# Fitting a helical minibinder to a Spo0A homolog

How do you cover a broad, oily protein surface bordered by charges? Side chains must shed water against it without crowding one another or burying an unpaired charge. That is the problem posed by this site on a bacterial stage 0 sporulation protein A homolog.

The target: MSKKLILLVEDDKTIRKFISTALLTQDYDVKEAITGKEGISIAVSYSPDVVLLDLGLEDMDGIEVIKAIRQFSNIPIIVVSAREQDRDKVEVFDAGADDYLTKPFSIVEFISKSKSSI

The starting binder, a three-helix protein of 83 residues: SYSSRAVIKFIVSLVEMKRVGEKGREELERYVREQMRELKKEIEELKAKGLSEEERKLLELLEAFYKILKDFEEFLKEEEEQQ

Co-folded model of the target and the binder:
Amino acid sequence: MSKKLILLVEDDKTIRKFISTALLTQDYDVKEAITGKEGISIAVSYSPDVVLLDLGLEDMDGIEVIKAIRQFSNIPIIVVSAREQDRDKVEVFDAGADDYLTKPFSIVEFISKSKSSI
Amino acid sequence: SYSSRAVIKFIVSLVEMKRVGEKGREELERYVREQMRELKKEIEELKAKGLSEEERKLLELLEAFYKILKDFEEFLKEEEEQQ
């Protein structure tokens, strides 16, 4: 059975290593990109199941990475940004991203919702 | 599905919380320990009864969250030692 493939576009080595290692431990496959252009190339070549995209890339505007991927794919794009401004969030979703994680994941809330679904 | 993204979102949310820097290192470590304690309680409650297929899937997901938190705690310690 093939694992789900995650494309991680992140130029911070320490952050990239933690995310990749955590994903591998959770039985995902990971392709890493340290630039937006590399990320787009891998998205085209490997058709990942999810793209994790940091907007703080040095080579290009992260918004342009989203738009480029949307020219050929509906692959889920989850934006991983340190930015907290609502205007960045609107711009991100308008470009075609599927998620923008600006709030801590609430385990308590998740458990409560999951139990009500069961 | 919701559960397939939950693990990914959880991993990312921990990194984002550290990157934003709103919590000091000790405060972040305390937060992690508190979440692990809450998860352990829920995991044990599920294990104490017969589980439906849905509840078994939930249990596996909660155990994944626990492992991720434990690894994140280790990541924080290793980063401090290298700085």

All structures and binding outcomes here are computer predictions, not measurements. Each step makes replacements in the binder and is compared with the reference, the best design so far.

1. Binder Leu61 rests on target Phe110, and Glu79 grazes target Thr14. Would Leu61 to Trp with Glu79 to Gln strengthen binding? No, predicted binding weakens sharply, and no reliable complex emerges. Tryptophan may be too bulky here, but either replacement could be responsible.

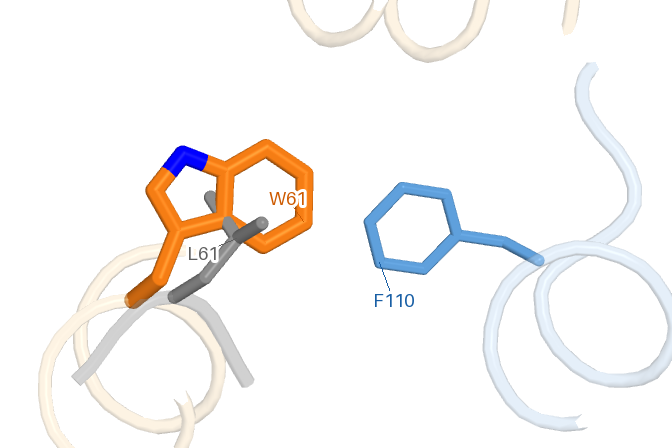
Leu61 to Trp, overlaid on the earlier pose beside target Phe110, with the old side chain gray, the new one orange and target residues blue. The close-ups each come from a single predicted structure, whose polar contacts are dashed; only those that persist from model to model count as bonds in the text.

2. Ser4 makes a backbone hydrogen bond to target Tyr28, Glu16 meets target Ser81, and Arg19 pairs with target Glu10 and Asp54. What do Ser4 to Met, Glu16 to Val and Arg19 to Lys do? They boost predicted binding, and all enter the reference. Met4 reaches target Lys4, Tyr28 and Val50, Val16 makes only light contact, and Lys19 keeps the salt bridges while adding target Ile15. Extra nonpolar burial plausibly helps.

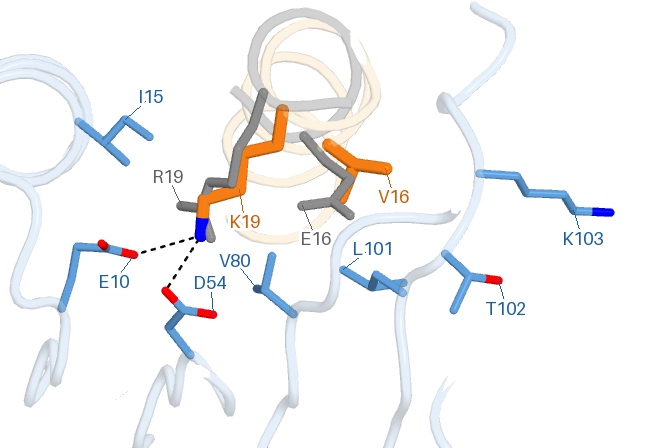
Arg19 to Lys and Glu16 to Val, with target Glu10, Ile15, Asp54, Val80 and Leu101.

3. Ile11 nestles among target Phe18, Ile19, Ala22 and Leu23, while Glu55 lies against target Ile118. Do Ile11 to Thr and Glu55 to Val make the binder less sticky? No, it is predicted to be about equally sticky, so the reference stays. Val55 only brushes Ile118. Thr11 retains Phe18 and Ile19, perhaps because it branches like isoleucine.

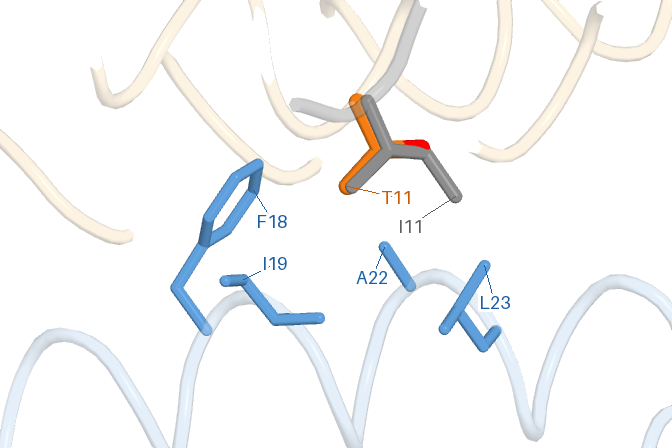
Ile11 to Thr, with target Phe18, Ile19, Ala22 and Leu23.

4. Leu39 covers target Ile107, and Glu79 skims target Thr14. With Leu39 to Lys and Glu79 to Tyr, is binding less or more avid? Far less avid, the prediction says. Both new residues touch those same partners, but binder Glu42 loses target Ile111 and Lys115. A charge on this oily patch may be costly.

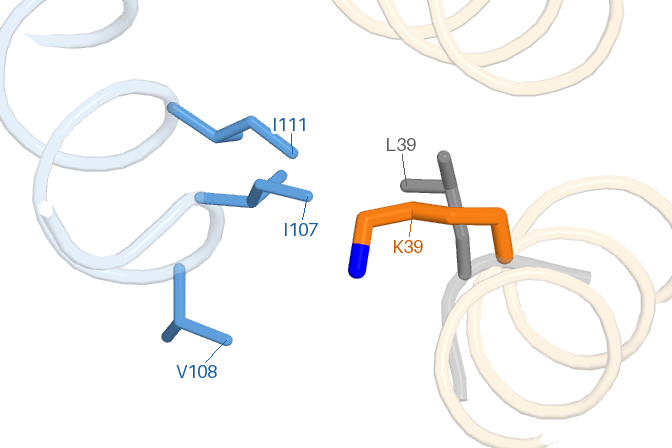
Leu39 to Lys, with target Ile107, Val108 and Ile111.

5. Ile11 sits by target Phe18 and Leu23, Leu61 meets target Phe110, and Asp71 hydrogen-bonds to target Thr25. Would Ile11 to Phe, Leu61 to Lys and Asp71 to Glu tighten binding? No, predicted binding falls steeply, with no trustworthy pose. Crowding at 11 or a buried charge at 61 could explain it.

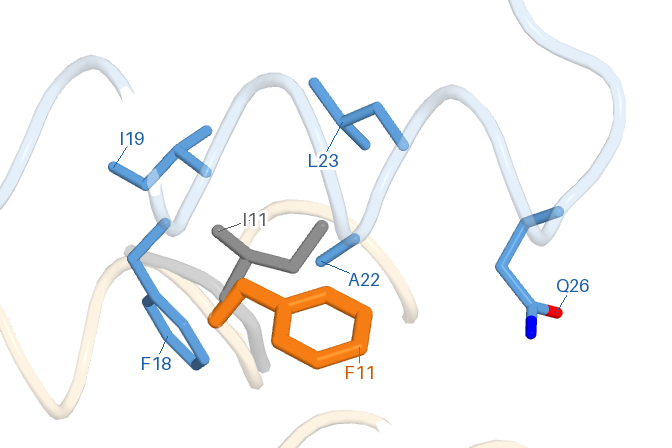
Ile11 to Phe, with target Phe18, Ile19, Ala22, Leu23 and Gln26.

6. Gln35 leans on target Ile107, and Asp71 has its hydrogen bond to target Thr25. How do Gln35 to Leu and Asp71 to Val change things? Predicted binding improves, and both join the reference. Leu35 stays on Ile107, while Val71 settles against target Phe18 and Thr21. Nonpolar side chains probably suit these surfaces better, though the credit cannot be divided.

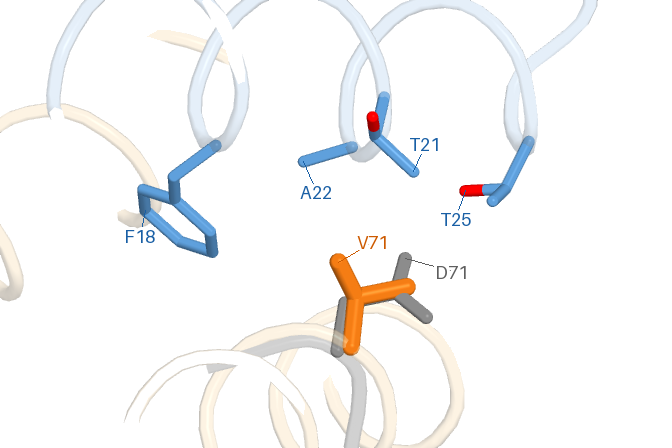
Asp71 to Val, with target Phe18, Thr21, Ala22 and Thr25.

7. Glu38 grazes target Val108, and Phe72 presses against target Phe18. Is the binder less sticky with Glu38 to Gln and Phe72 to Ile? Yes, less sticky in the prediction. Gln38 meets target Ile107 and Ile72 touches Phe18 and Ala22, but binder Ile11 loses target Phe18 and Ile19. Removing the ring may unsettle the neighboring packing.

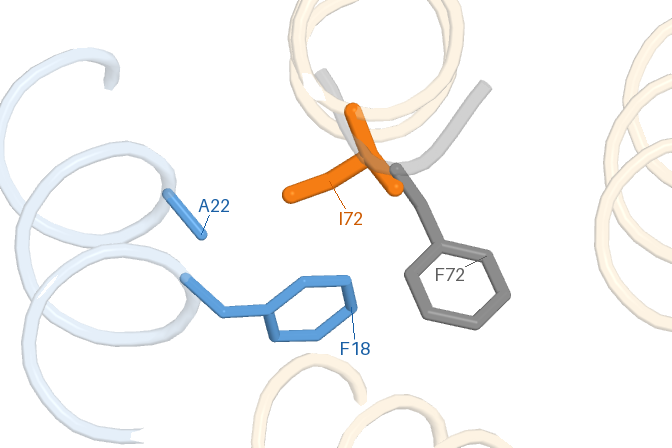
Phe72 to Ile, with target Phe18 and Ala22.

8. Glu38 skims target Val108, while Glu54 has no lasting partner on the target. Do Glu38 to Gln and Glu54 to Lys lower or raise avidity? Predicted avidity is about equal, and neither is kept. Both positions remain peripheral, which casts suspicion on Phe72 to Ile in step 7.

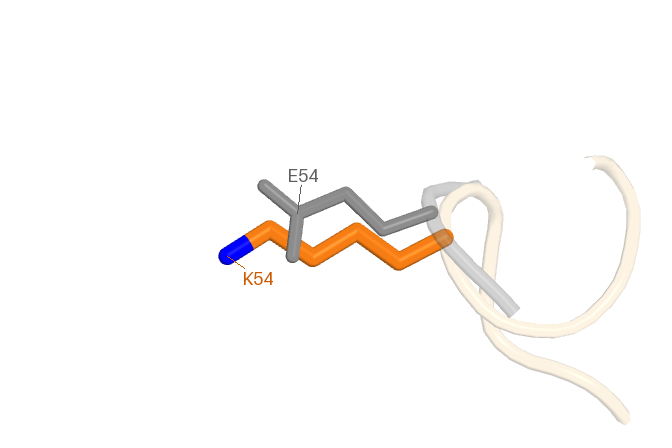
Glu54 to Lys, with no target residue near enough to draw.

9. Lys19 bridges to target Glu10 and Asp54, and Leu35 touches target Ile107. Would Lys19 to Glu with Leu35 to Tyr strengthen binding? No, predicted binding stays about the same, and the reference stands. Glu19 pairs with target Arg83 instead, while Tyr35 spreads over target Ile107, Val108 and Ile111. New contacts may offset lost ones.

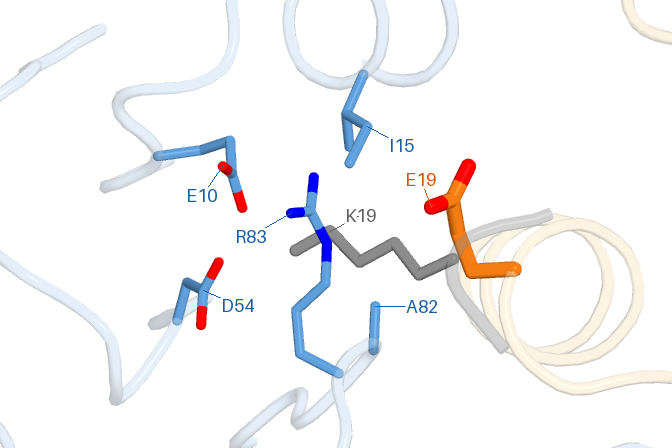
Lys19 to Glu, with target Glu10, Ile15, Asp54, Ala82 and Arg83.

10. Lys9 pairs with target Asp99 and lies along Leu101, while Phe75 covers target Thr14 and Phe18. What follows from Lys9 to Trp and Phe75 to His? Predicted binding erodes badly. The pose shifts, Trp9 moves to target Phe105, Ile107 and Phe110, and His75 loses steady contact. The original pair may help hold the binder in register.

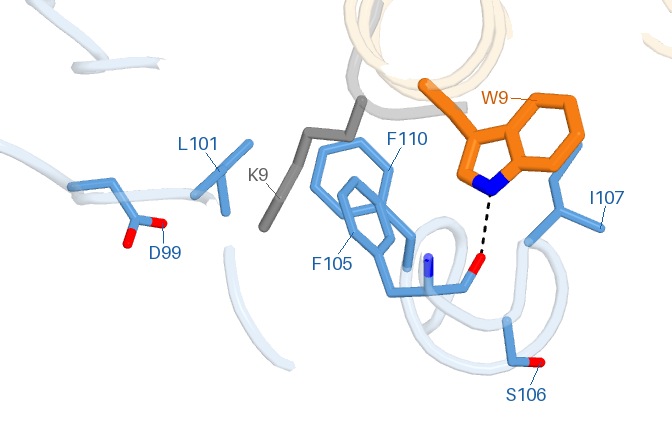
Lys9 to Trp, with target Asp99, Leu101, Phe105, Ile107 and Phe110.

11. Leu14 meets target Phe18, Val15 fits among target Ile15, Phe18 and Ile19, and Lys67 brushes target Thr25 and Gln26. Do Leu14 to Glu, Val15 to Met and Lys67 to Phe reduce stickiness? Yes, the predicted loss is large, and no dependable complex forms. An acid beside Phe18 or a longer chain at 15 could be disruptive.

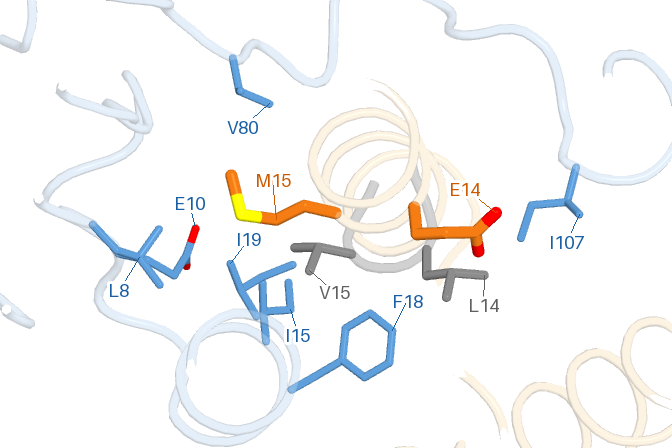
Val15 to Met and Leu14 to Glu, with target Ile15, Phe18, Ile19 and Ile107.

12. Ala64 lightly touches target Gln26, and Glu79 now rests on target Thr14. Is a binder with Ala64 to Leu and Glu79 to Asp less or more avid? Much less avid, by prediction. Leu64 presses on Gln26, Asp79 slips off Thr14, and binder Ile68 loses target Ala22. Leucine may act as a wedge, although every variant altering Glu79 has also fared badly.

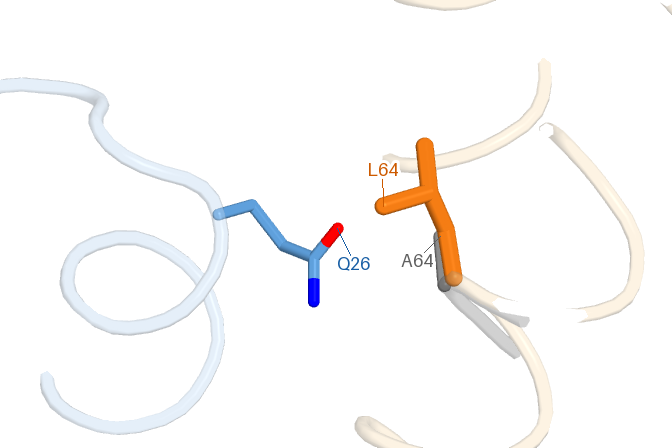
Ala64 to Leu, with target Gln26.

13. Ile11 contacts target Phe18, Ile19, Ala22 and Leu23, and Glu45 grazes target Lys115. Would Ile11 to Ser with Glu45 to Tyr give stronger binding? No, predicted binding is far weaker. Tyr45 finds no steady partner, and Ser11 hardly reaches the target. Serine lacks the methyl group of the tolerated threonine and may leave a gap.

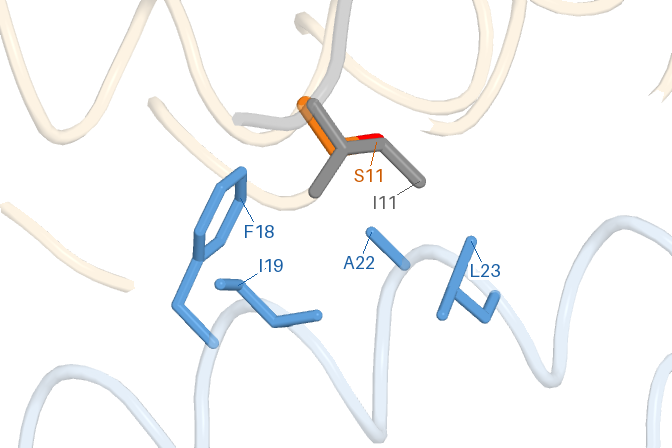
Ile11 to Ser, with target Phe18, Ile19, Ala22 and Leu23.

14. Val7 touches target Gln26, and Val12 faces target Leu52, Val80 and Leu101. How do Val7 to Asn and Val12 to Phe affect binding? They erode it in the prediction. Asn7 hydrogen-bonds to Gln26 and Phe12 adds target Ile19, yet binder Ile8 loses target Val50. The ring may prop the helix away from the surface.

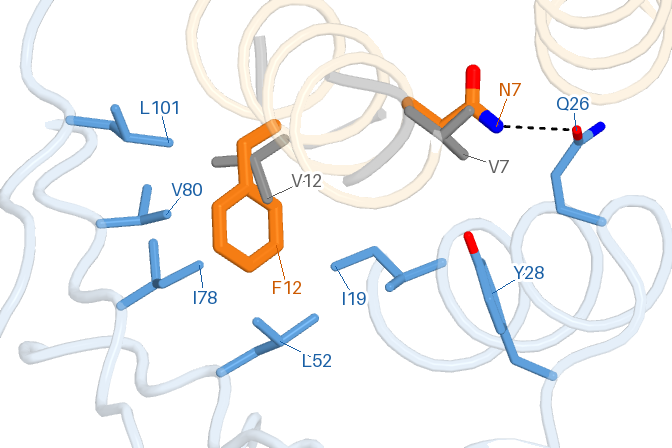
Val12 to Phe and Val7 to Asn, with target Ile19, Gln26, Leu52, Val80 and Leu101.

15. Ser3 has no steady contact, while Val12 rests on target Leu52, Val80 and Leu101. Do Ser3 to Phe and Val12 to Ala make the binder less sticky? No, it is predicted to become stickier, and both enter the reference. Phe3 brushes target Gln26 and Tyr28, Ala12 only grazes valine's partners, and binder Lys9 gains target Ile78. A small residue at 12 may seat the helix better, though Phe3 could contribute.

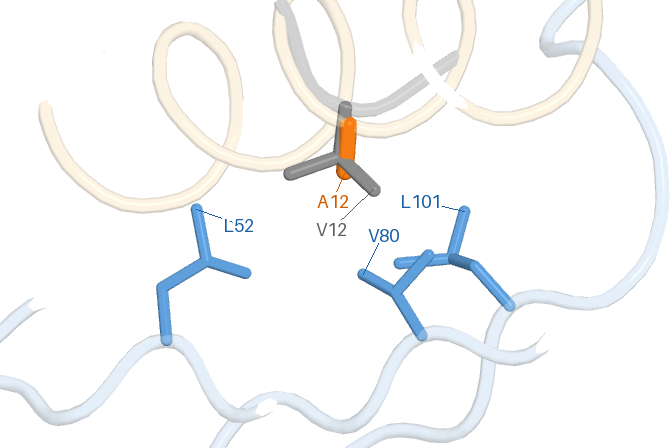
Val12 to Ala, with target Leu52, Val80 and Leu101.

16. Leu14 lies against target Phe18, and Glu38 skims target Val108. With Leu14 to Phe and Glu38 to Gln, does avidity fall or rise? Predicted avidity falls. Both keep their partners, while binder Lys19 loses target Ile15. Step 8 tolerated Gln38, making Phe14 the likelier cause, but the contacts explain little.

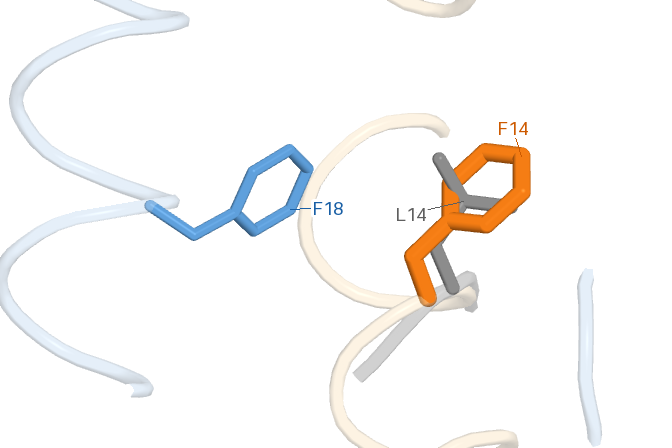
Leu14 to Phe, with target Phe18.

17. Ser13 touches target Pro104 and hydrogen-bonds to the Phe105 backbone, Glu42 meets target Ile111 and Lys115, and Phe75 covers target Thr14 and Phe18. Would Ser13 to Gln, Glu42 to Trp and Phe75 to Leu strengthen binding? No, it is predicted to weaken. Gln13 keeps the hydrogen bond but loses Pro104, Trp42 gives up the Lys115 salt bridge, and Leu75 keeps its partners. Either loss might matter.

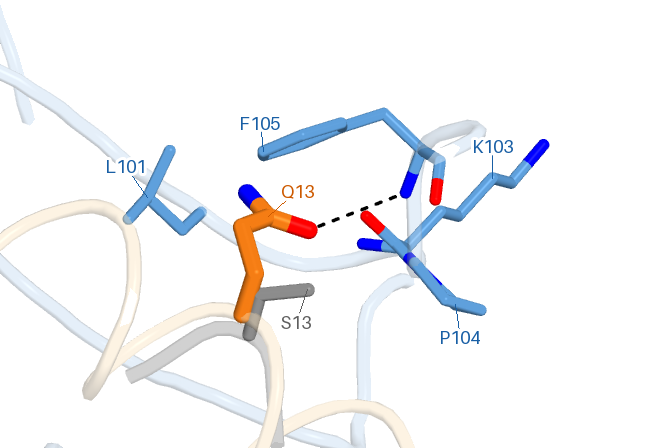
Ser13 to Gln, with target Leu101, Lys103, Pro104 and Phe105.

The best design combines steps 2, 6 and 15, and is predicted to bind far better than the start, with a confidently modelled interface.

Its sequence: SYFMRAVIKFIASLVVMKKVGEKGREELERYVRELMRELKKEIEELKAKGLSEEERKLLELLEAFYKILKVFEEFLKEEEEQQ

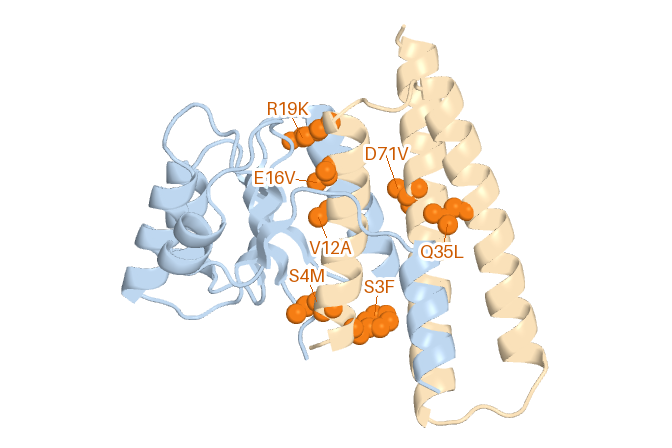
The final complex, with the target pale blue, the binder pale orange and side chains that differ from the start as orange spheres.

So what does this target want? Since replacements came in groups, individual preferences are inferences. The predictions favor a well-fitted nonpolar first helix: Met4 and Ile8 near target Val50, Phe10 on target Phe105 and Ile107, a small residue at 12, and branched side chains at 11, 14 and 15 around target Phe18. From the other helices, they favor Val71, Phe72 and Phe75 around that same ring, Leu35 and Leu39 on target Ile107, and Leu61 and Phe65 on target Phe110.

At the edges, the favored design pairs binder Lys9 with target Asp99, Glu42 with target Lys115, and Lys19 with target Glu10 and Asp54, though position 19 appears adaptable. Ser13 supplies a hydrogen bond to the target backbone, and Glu79 seems safest left alone. The predictions argue against charges at binder positions 14, 39 and 61, serine at 11, and added bulk at 11, 12, 14, 61 and 64.